# Nanobody substitutions against a MoaD/ThiS family protein

The target was a MoaD/ThiS family protein from Actinomycetes.

Target sequence: MAQVRLPSVLRPYADGERELEIDATSLRTLLDNLREQFPALERRLRDETGRLRRYVNFYVDGDECRMLEGIDTPLKSDSEVMIIPAVAGG

Starting nanobody sequence: QVQLVETGGGLVQPGGSLRLSCTASGYSLSDYDSNWVRQAPGKGLEWLSGIDPDSGETYYVDSVKGRFTISRDNAKNTLYLQMNSLQPDDTAVYFCARLVLLPGGEAGWYWGQGTQVTVSS

Predicted structure:
Amino acid sequence: MAQVRLPSVLRPYADGERELEIDATSLRTLLDNLREQFPALERRLRDETGRLRRYVNFYVDGDECRMLEGIDTPLKSDSEVMIIPAVAGG
Amino acid sequence: QVQLVETGGGLVQPGGSLRLSCTASGYSLSDYDSNWVRQAPGKGLEWLSGIDPDSGETYYVDSVKGRFTISRDNAKNTLYLQMNSLQPDDTAVYFCARLVLLPGGEAGWYWGQGTQVTVSS
Repeated sequence: MAQVRLPSVLRPYADGERELEIDATSLRTLLDNLREQFPALERRLRDETGRLRRYVNFYVDGDECRMLEGIDTPLKSDSEVMIIPAVAGG
Repeated sequence: QVQLVETGGGLVQPGGSLRLSCTASGYSLSDYDSNWVRQAPGKGLEWLSGIDPDSGETYYVDSVKGRFTISRDNAKNTLYLQMNSLQPDDTAVYFCARLVLLPGGEAGWYWGQGTQVTVSS
């Protein structure tokens, strides 16, 4: 199961959990399964068309997913996914 | 009012080390995610590292993992970045940053003025 680490600002949408274990083989399936367990959290991560929101970055084992295969980035059973809001000026 | 002040930047040769400091005021580091971000010349902002306010767990982008170490001293309200094995690609302005949730649901960052790190022989 992949380990999802949440910044403190997102934890209210995951019942206060700092970390989640989600069964997934890709970032897409991780988000599909997350939608079933924490729909409010998933809404902040993907838009209604299923694309990753531009104001959120996903780091898969330390590499930002847009530098990899985006939402289709494969996950291993011991992968760590960090969810970090995109850095914006101001 | 929130204020973050970075210090410790400078000129260093490839392979060298620097330690950056960031003193926070207007809030406690134990209450918010603390982060280091950098901006290389002509490039956008790059998140590097963070530390969890509750557990103290640290996180890194892969490109600095093993070379950079984030830490904090809650009593001094100061965040640190120890940078080892510096390379020319590490040349940038380095900012410490606090992550917040803005009204309307967007994430926002409070950050300081930055400190310049230049790696050149």

Plausible as they may seem, all structures and binding effects described here were computed, not measured.

## Trial 1: W109I

The binder was altered by W109I in its CDR3 loop, where Trp109 had rested against target Ile84 and Val87 and hydrogen-bonded to the backbone of Ala86. Its predicted grip was thereby loosened, and the starting design remained the reference, the best design so far.

The variant could not be placed on the target with confidence, so its contacts were unknown. Isoleucine lacks both the broad ring and the hydrogen-bond donor of tryptophan, and either loss could have mattered.

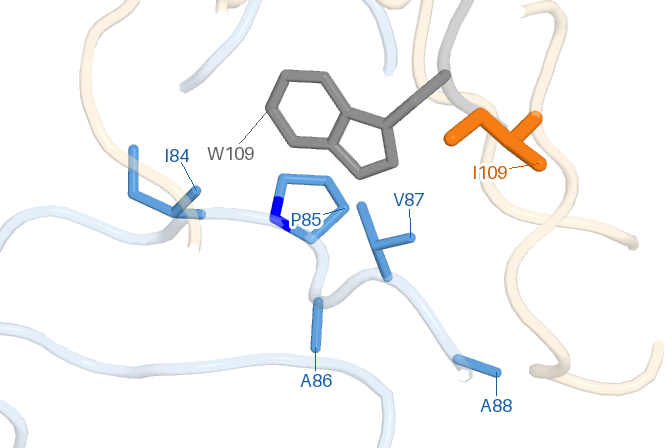
W109I beside target Ile84, Ala86 and Val87, with the old side chain gray, the new one orange and target residues blue. Dashes in these pictures mark polar contacts in a single prediction; some don't hold up in repeat predictions, and the text doesn't count them.

## Trial 2: L99I

Binder Leu99, in CDR3, lay against target Pro7, Val9 and Pro85. The L99I variant was compared with the reference, and its predicted binding was judged better. It became the new reference.

Ile99 kept both prolines and let go of Val9. Elsewhere, binder Glu106 met target Tyr55, while binder Trp111 left target Ala88 and Gly89. Isoleucine is the same size as leucine but branches nearer the backbone, so the benefit probably came from shape.

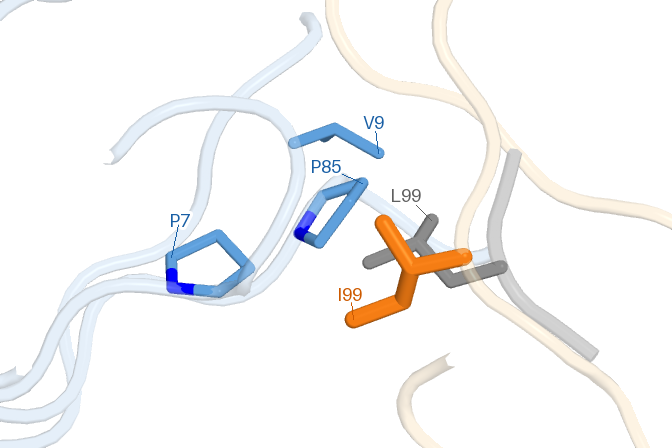
L99I with target Pro7, Val9 and Pro85.

## Trial 3: A107Y

In the reference, Ala107 of CDR3 touched target Leu10 and Pro85. When A107Y was made, the binder's predicted affinity slipped, and alanine stayed.

Tyr107 additionally reached target Val9, Tyr55 and Val56. However, binder Ile99 lost target Pro7, and binder Trp109 lost a hydrogen bond that it made to the target's Pro85 backbone in the reference. The ring may have gained its contacts by displacing its neighbors.

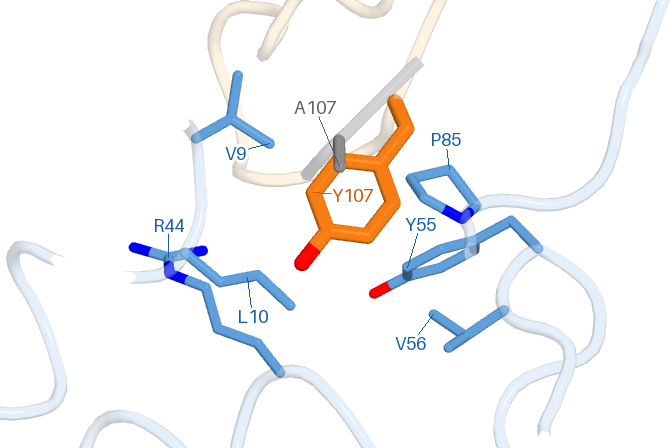
A107Y among target Val9, Leu10, Tyr55, Val56 and Pro85.

## Trial 4: A107F

A107F replaced the same binder methyl group, next to target Leu10 and Pro85, with a ring lacking tyrosine's hydroxyl. It was predicted to be unfavorable for binding and was dropped.

Phe107 added target Val9 and Tyr55, but binder Ile99 and Trp109 suffered the same losses as before. This suggested that the difficulty lay in the bulky ring, with or without a hydroxyl.

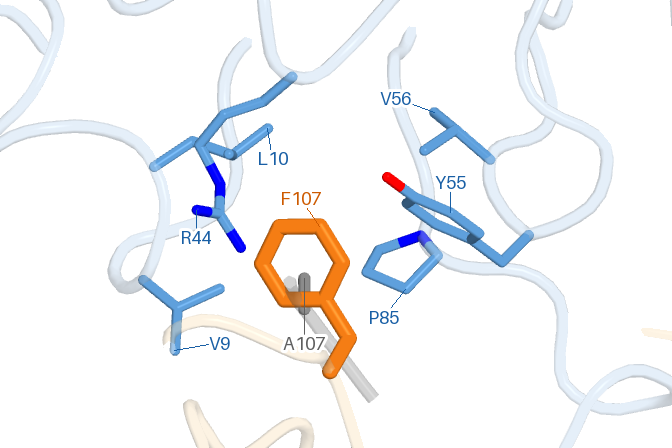
A107F among target Val9, Leu10, Tyr55 and Pro85.

## Trial 5: I99A+G108T

The binder was altered by I99A+G108T, where Ile99 had touched target Pro7 and Pro85 and Gly108 had only grazed Pro85. Its modelled grip weakened, so the reference stood.

Ala99 retained only Pro85, Thr108 found no lasting partner, and the backbone of binder Gly105 lost its hydrogen bond to target Arg44. Reduced nonpolar contact or the loss of a flexible glycine could each have been responsible.

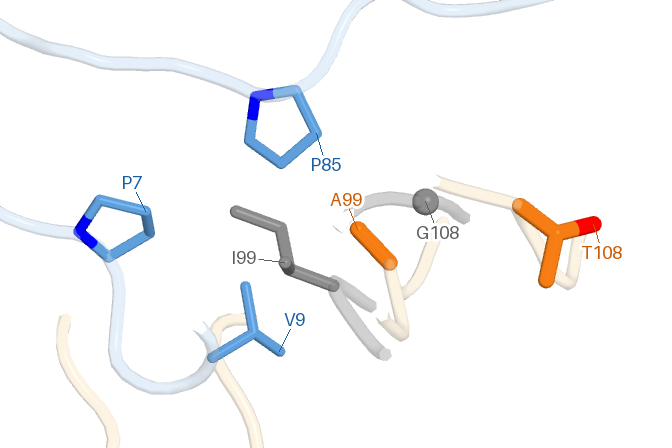
I99A+G108T with target Pro7, Val9 and Pro85.

## Trial 6: S55E+E106V

Binder Ser55, in CDR2, lay against target Arg18, and binder Glu106 against target Tyr55. Set against the reference, the S55E+E106V variant was judged about equivalent in predicted binding and was not kept.

Glu55 formed a salt bridge with Arg18, as did binder Asp54, while Val106 still touched Tyr55. Charge pairing at a surface often barely repays the cost of shedding water, which may explain the absence of a gain.

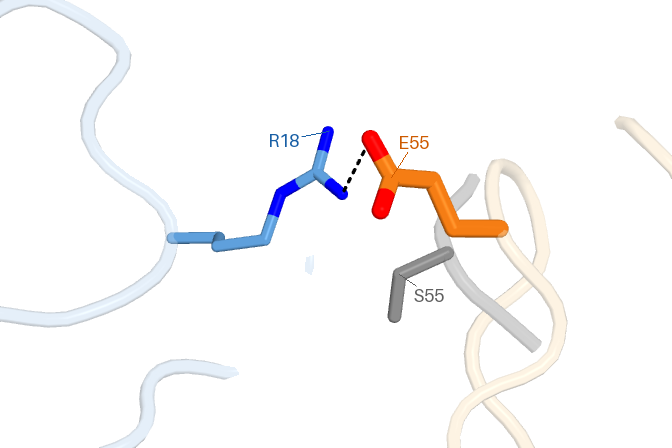
S55E beside target Arg18.

## Trial 7: A107F+W109Y

Binder Ala107 touched target Leu10 and Pro85. Binder Trp109 covered target Ile84, Pro85 and Val87 and hydrogen-bonded to the backbone of Pro85 and Ala86. With A107F+W109Y, predicted affinity fell, and neither substitution was retained.

Phe107 spread onto target Val9, Tyr55 and Val56, and binder Ile99 again lost target Pro7. Tyr109 lay along Pro85, Ala86 and Val87 and kept the Pro85 hydrogen bond, but gave up Ile84 and the bond to Ala86. Since A107F had fared worse alone, the tyrosine's share was unclear.

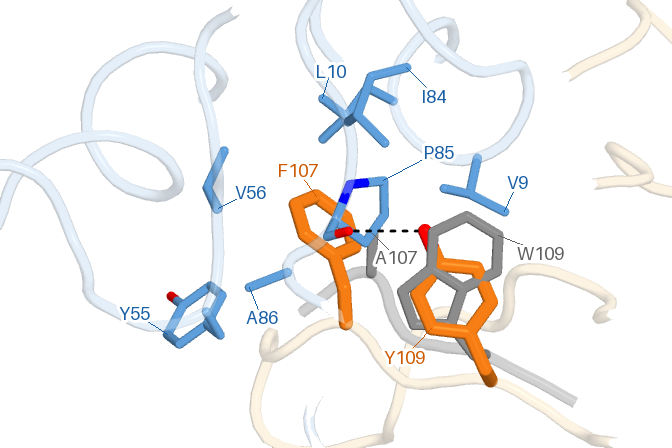
A107F+W109Y with target Val9, Leu10, Tyr55, Ile84 and Pro85.

## Trial 8: D54K+I99Y

D54K+I99Y reversed the charge of binder Asp54, a salt-bridge partner of target Arg11, and enlarged binder Ile99 beside target Pro7 and Pro85. The pair was predicted to be roughly neutral for binding, leaving the reference unchanged.

Lys54 made no stable contact, while Tyr99 held both prolines and added target Val9. Binder Asp33 stopped packing against target Pro7 and Ser8, and binder Gly105 lost its bond to target Arg44. Both substitutions may have been tolerated, or their effects may have cancelled.

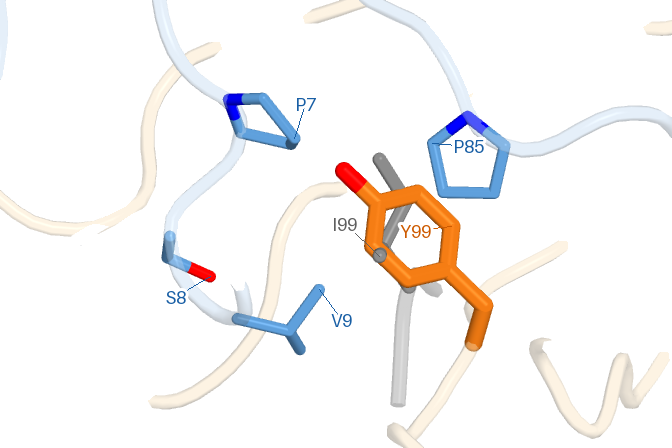
I99Y with target Pro7, Ser8, Val9 and Pro85.

## Trial 9: E57Y

The binder was altered by E57Y in CDR2, where Glu57 had formed a salt bridge with target Arg5 while sitting near the like-charged target Glu19. Its computed grip loosened, and glutamate stayed.

Tyr57 leaned on Arg5 and hydrogen-bonded to target Glu80, while binder Ile99 lost target Pro7. The salt bridge was probably worth more than these new contacts, despite the repulsion from Glu19.

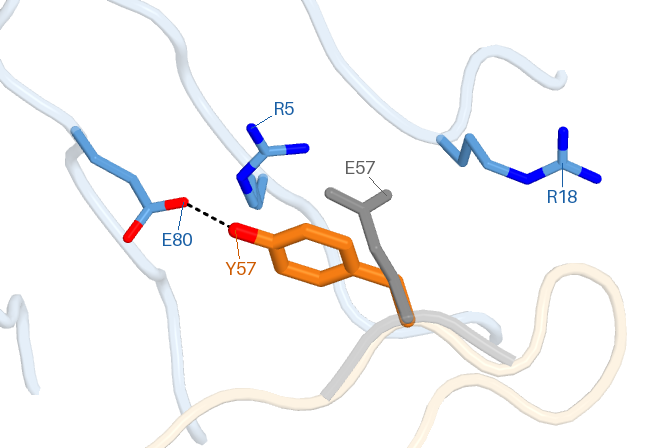
E57Y near target Arg5, Arg18 and Glu80.

## Trial 10: E57Y+I99V

E57Y+I99V again replaced the binder's acidic partner for target Arg5, and also shortened the side chain touching target Pro7 and Pro85. Compared with the reference, its predicted binding was judged worse, and it was discarded.

Tyr57 behaved as before. Val99 touched target Val9 and Pro85 but not Pro7, and binder Trp109 lost its hydrogen bond to the Pro85 backbone. Valine did not rescue E57Y, although its own effect could not be separated.

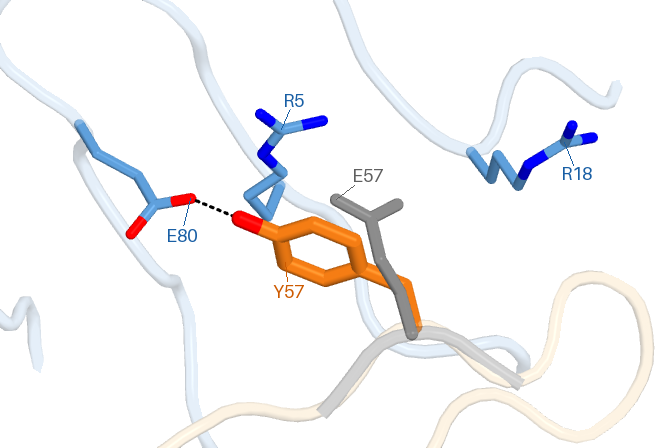
E57Y with target Arg5, Arg18 and Glu80.

## Trial 11: P53Y+L101R

Binder Pro53, in CDR2, brushed target Ser8, while Leu101, in CDR3, rested on target Val9. When P53Y+L101R was made, predicted affinity dropped sharply, so the reference stood.

Tyr53 settled against Ser8, but Arg101 only skimmed target Val9, Pro12 and Tyr13. Binder Asp33 lost its packing with target Pro7 and Ser8, and binder Asp54 its salt bridge to target Arg11. A charge may have suited the nonpolar patch poorly, or replacing proline may have unsettled CDR2.

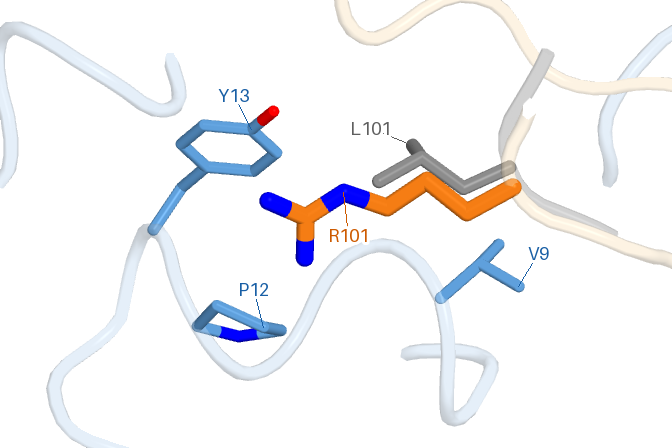
L101R near target Val9, Pro12 and Tyr13.

## Trial 12: D52E

Binder Asp52, in CDR2, formed a salt bridge with target Arg11 and touched Arg18. D52E, which lengthened the side chain without changing its charge, was predicted to be unfavorable for binding and was not kept.

Glu52 preserved both interactions and also packed against Arg11, so the contacts did not explain the result. The longer chain may have been costlier to hold in place.

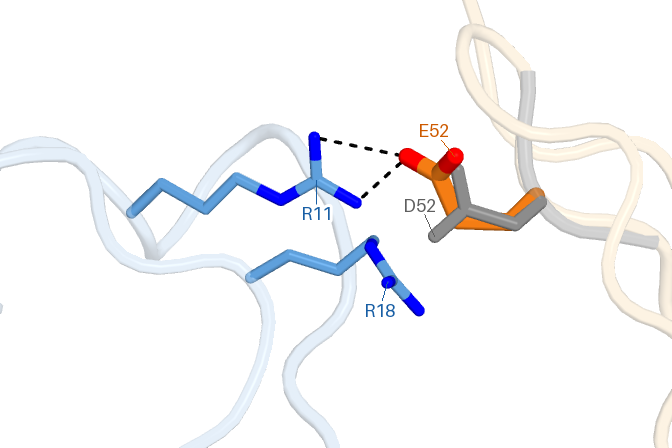
D52E beside target Arg11 and Arg18.

## Trial 13: E106G+A107L

The binder was altered by E106G+A107L, where Glu106 had touched target Tyr55, and Ala107 target Leu10 and Pro85. Its predicted grip stayed about as it was, and the pair was not carried forward.

Gly106 hardly reached Tyr55, but Leu107 picked up that residue while keeping alanine's contacts. In the framework, binder Val61 lost target Tyr59. Unlike the rings tried at 107, leucine left binder Ile99 on target Pro7, suggesting an easier fit.

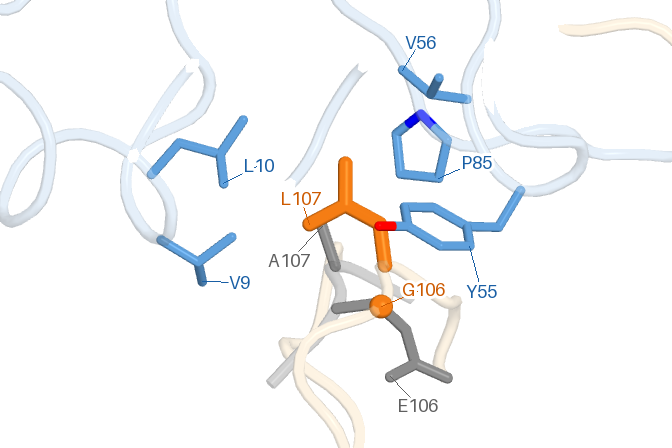
E106G+A107L with target Leu10, Tyr55, Val56 and Pro85.

## Trial 14: D31G

Binder Asp31, in CDR1, made only glancing contact with target Ser8. The D31G variant was judged about equal to the reference in computed binding, and aspartate stayed.

Gly31 was similarly marginal to Ser8, so this side chain probably contributed little to the interface.

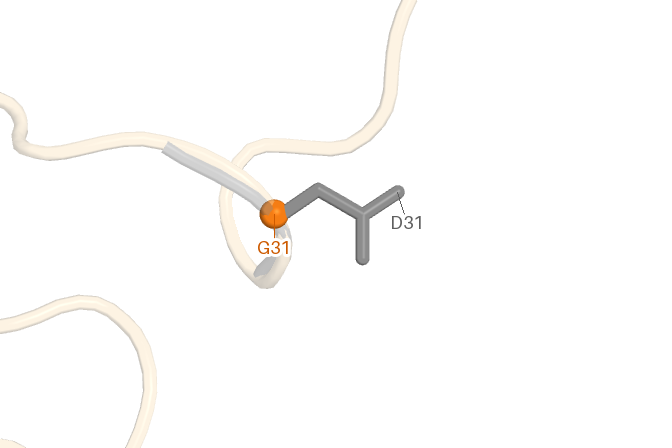
D31G, with no target residue close enough to be drawn.

## Trial 15: I99L+W109Y

I99L+W109Y restored the binder's original leucine beside target Pro7 and Pro85, and replaced the tryptophan lying along target Ile84 to Val87. With these substitutions, expected affinity slipped, and the reference held.

Leu99 regained target Val9. Tyr109 kept Pro85, including the backbone hydrogen bond, and Val87, but lost Ile84 and the bond to Ala86. Binder Asp33 also stopped packing against target Ser8. Undoing L99I could have accounted for the decline, again leaving tyrosine's role uncertain.

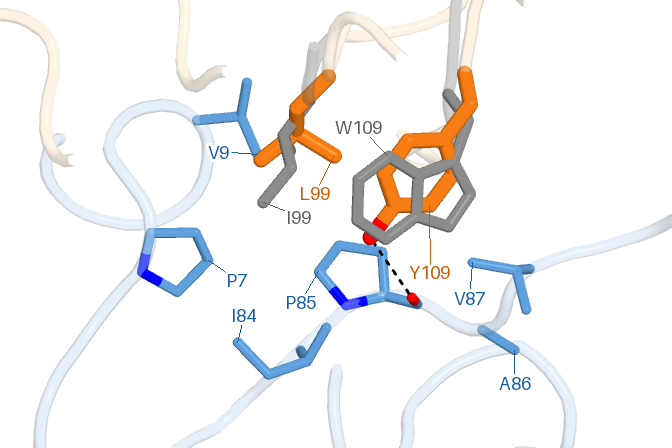
I99L+W109Y with target Pro7, Val9, Ile84, Pro85 and Val87.

## Trial 16: A107L+W109F

A107L+W109F enlarged the binder's alanine beside target Leu10 and Pro85, and replaced the tryptophan that covered target Ile84, Pro85 and Val87 and hydrogen-bonded to the nearby backbone. The pair was predicted to be favorable for binding and joined L99I in the new reference.

Leu107 touched target Leu10, Tyr55, Val56 and Pro85. Phe109 held Ile84 and Pro85 without the hydrogen bonds. Binder Asp33 gained a salt bridge with target Arg11, while binder positions 37, 109 and 111 all lost target Val87.

Better nonpolar packing plausibly outweighed the losses, and tryptophan's hydrogen bonds appeared dispensable here. Neither substitution was tested alone, so the credit belonged to the pair.

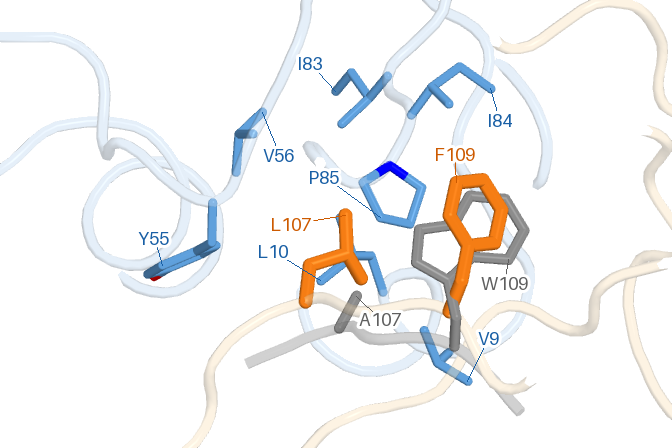
A107L+W109F among target Leu10, Tyr55, Val56, Ile84 and Pro85.

## Trial 17: V100F+L107F

The binder was altered by V100F+L107F. Val100 had just brushed target Val9, whereas Leu107 had nestled against target Leu10, Tyr55, Val56 and Pro85. The modelled grip was greatly loosened, and the pair was dropped.

Phe100 found no consistent contact. Phe107 kept leucine's partners and added Val9, but binder Ile99 lost target Pro7, binder Phe109 shifted from target Ile84 toward Ala86 and Val87, and binder Asp33 lost its salt bridge. This echoed the apparent crowding by earlier rings at 107, though Phe100 may have contributed.

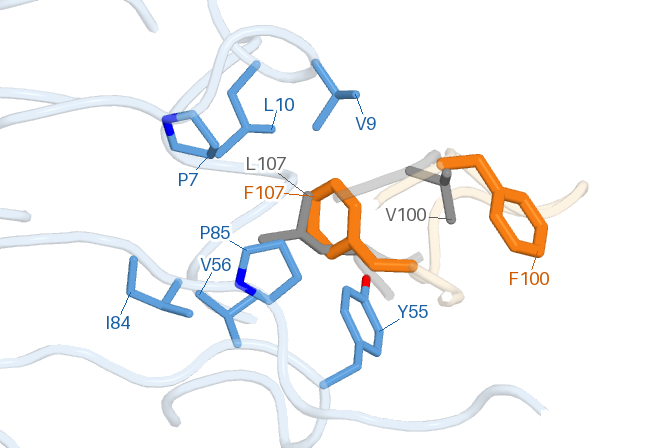
V100F+L107F with target Pro7, Val9, Tyr55, Ile84 and Pro85.

## Trial 18: P53G

Binder Pro53 lay at the edge of contact with target Ser8. Weighed against the reference, the P53G variant was judged about equivalent in predicted binding and was not adopted.

Gly53 had no persistent partner, and binder Asp33 lost target Pro7 and its hydrogen bonds to Ser8. The contacts did not explain why these losses cost so little.

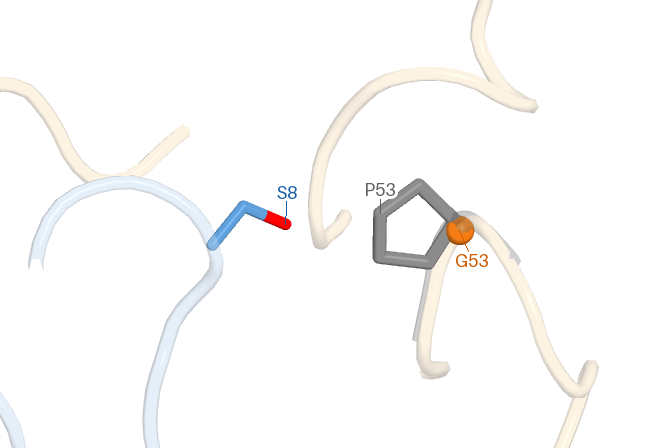
P53G beside target Ser8.

## Trial 19: G105Y+F109L

Binder Gly105, in CDR3, lightly touched target Arg44 and Tyr55, and binder Phe109 covered target Ile84 and Pro85. When G105Y+F109L was made, predicted affinity fell steeply, and the reference remained.

Tyr105 hydrogen-bonded to target Arg43 and lay against Arg43, Arg44 and Arg53. Leu109 kept Pro85 but traded Ile84 for Val87, and binder Leu107 lost target Tyr55. Together with W109I, this suggested a preference for a ring at 109, although replacing glycine could also have distorted the loop.

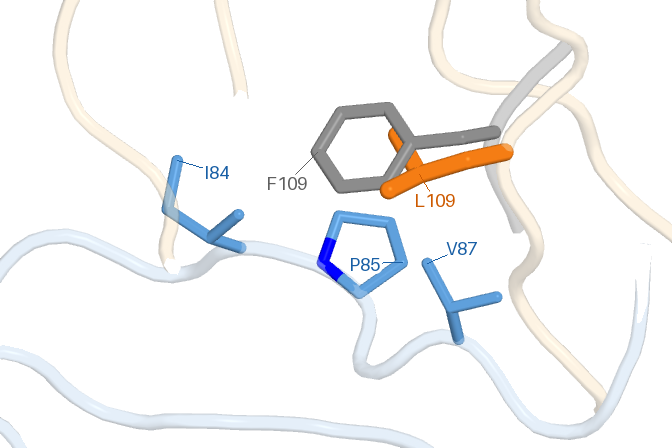
F109L with target Ile84, Pro85 and Val87.

## The final design

The best design came from trial 16 and carried L99I+A107L+W109F. Its predicted binding was far better than that of the starting nanobody, and its interface was modelled with moderate confidence.

Final sequence: QVQLVETGGGLVQPGGSLRLSCTASGYSLSDYDSNWVRQAPGKGLEWLSGIDPDSGETYYVDSVKGRFTISRDNAKNTLYLQMNSLQPDDTAVYFCARIVLLPGGELGFYWGQGTQVTVSS

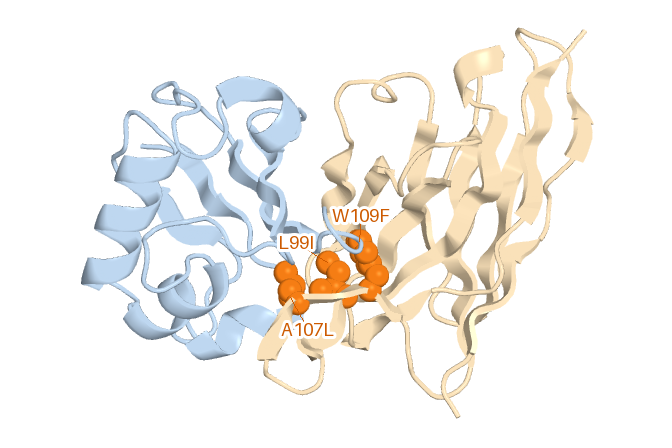
The final complex, with the target pale blue, the binder pale orange and side chains that differ from the start as orange spheres.

## What this target wants from a binder

The predictions favored a closely fitted, nonpolar CDR3 around target Pro85. That meant isoleucine at binder position 99 reaching target Pro7, and leucine at 107 against target Leu10, Tyr55 and Val56, combined with phenylalanine at 109 against target Ile84. Binder Leu101 covered target Val9 alongside them.

Facing the target's arginines, the predictions favored keeping the binder's short Asp52 for Arg11 and its acidic Glu57 for Arg5. Binder Asp33 and Asp54 also paired with Arg11, though Asp54 was replaceable in one combination. In the framework, binder Trp47 lay on target Tyr59, Met82 and Ile84, and binder Leu45 on target Val87, but neither was tested.

The predictions argued against aromatic rings at binder position 107, aliphatic replacements at 109, a longer acid at 52 and tyrosine at 57. Small residues at 99 and arginine at 101 fared poorly too, but were tried only in pairs. Extra contacts did not reliably improve predicted binding, especially when neighboring residues lost theirs.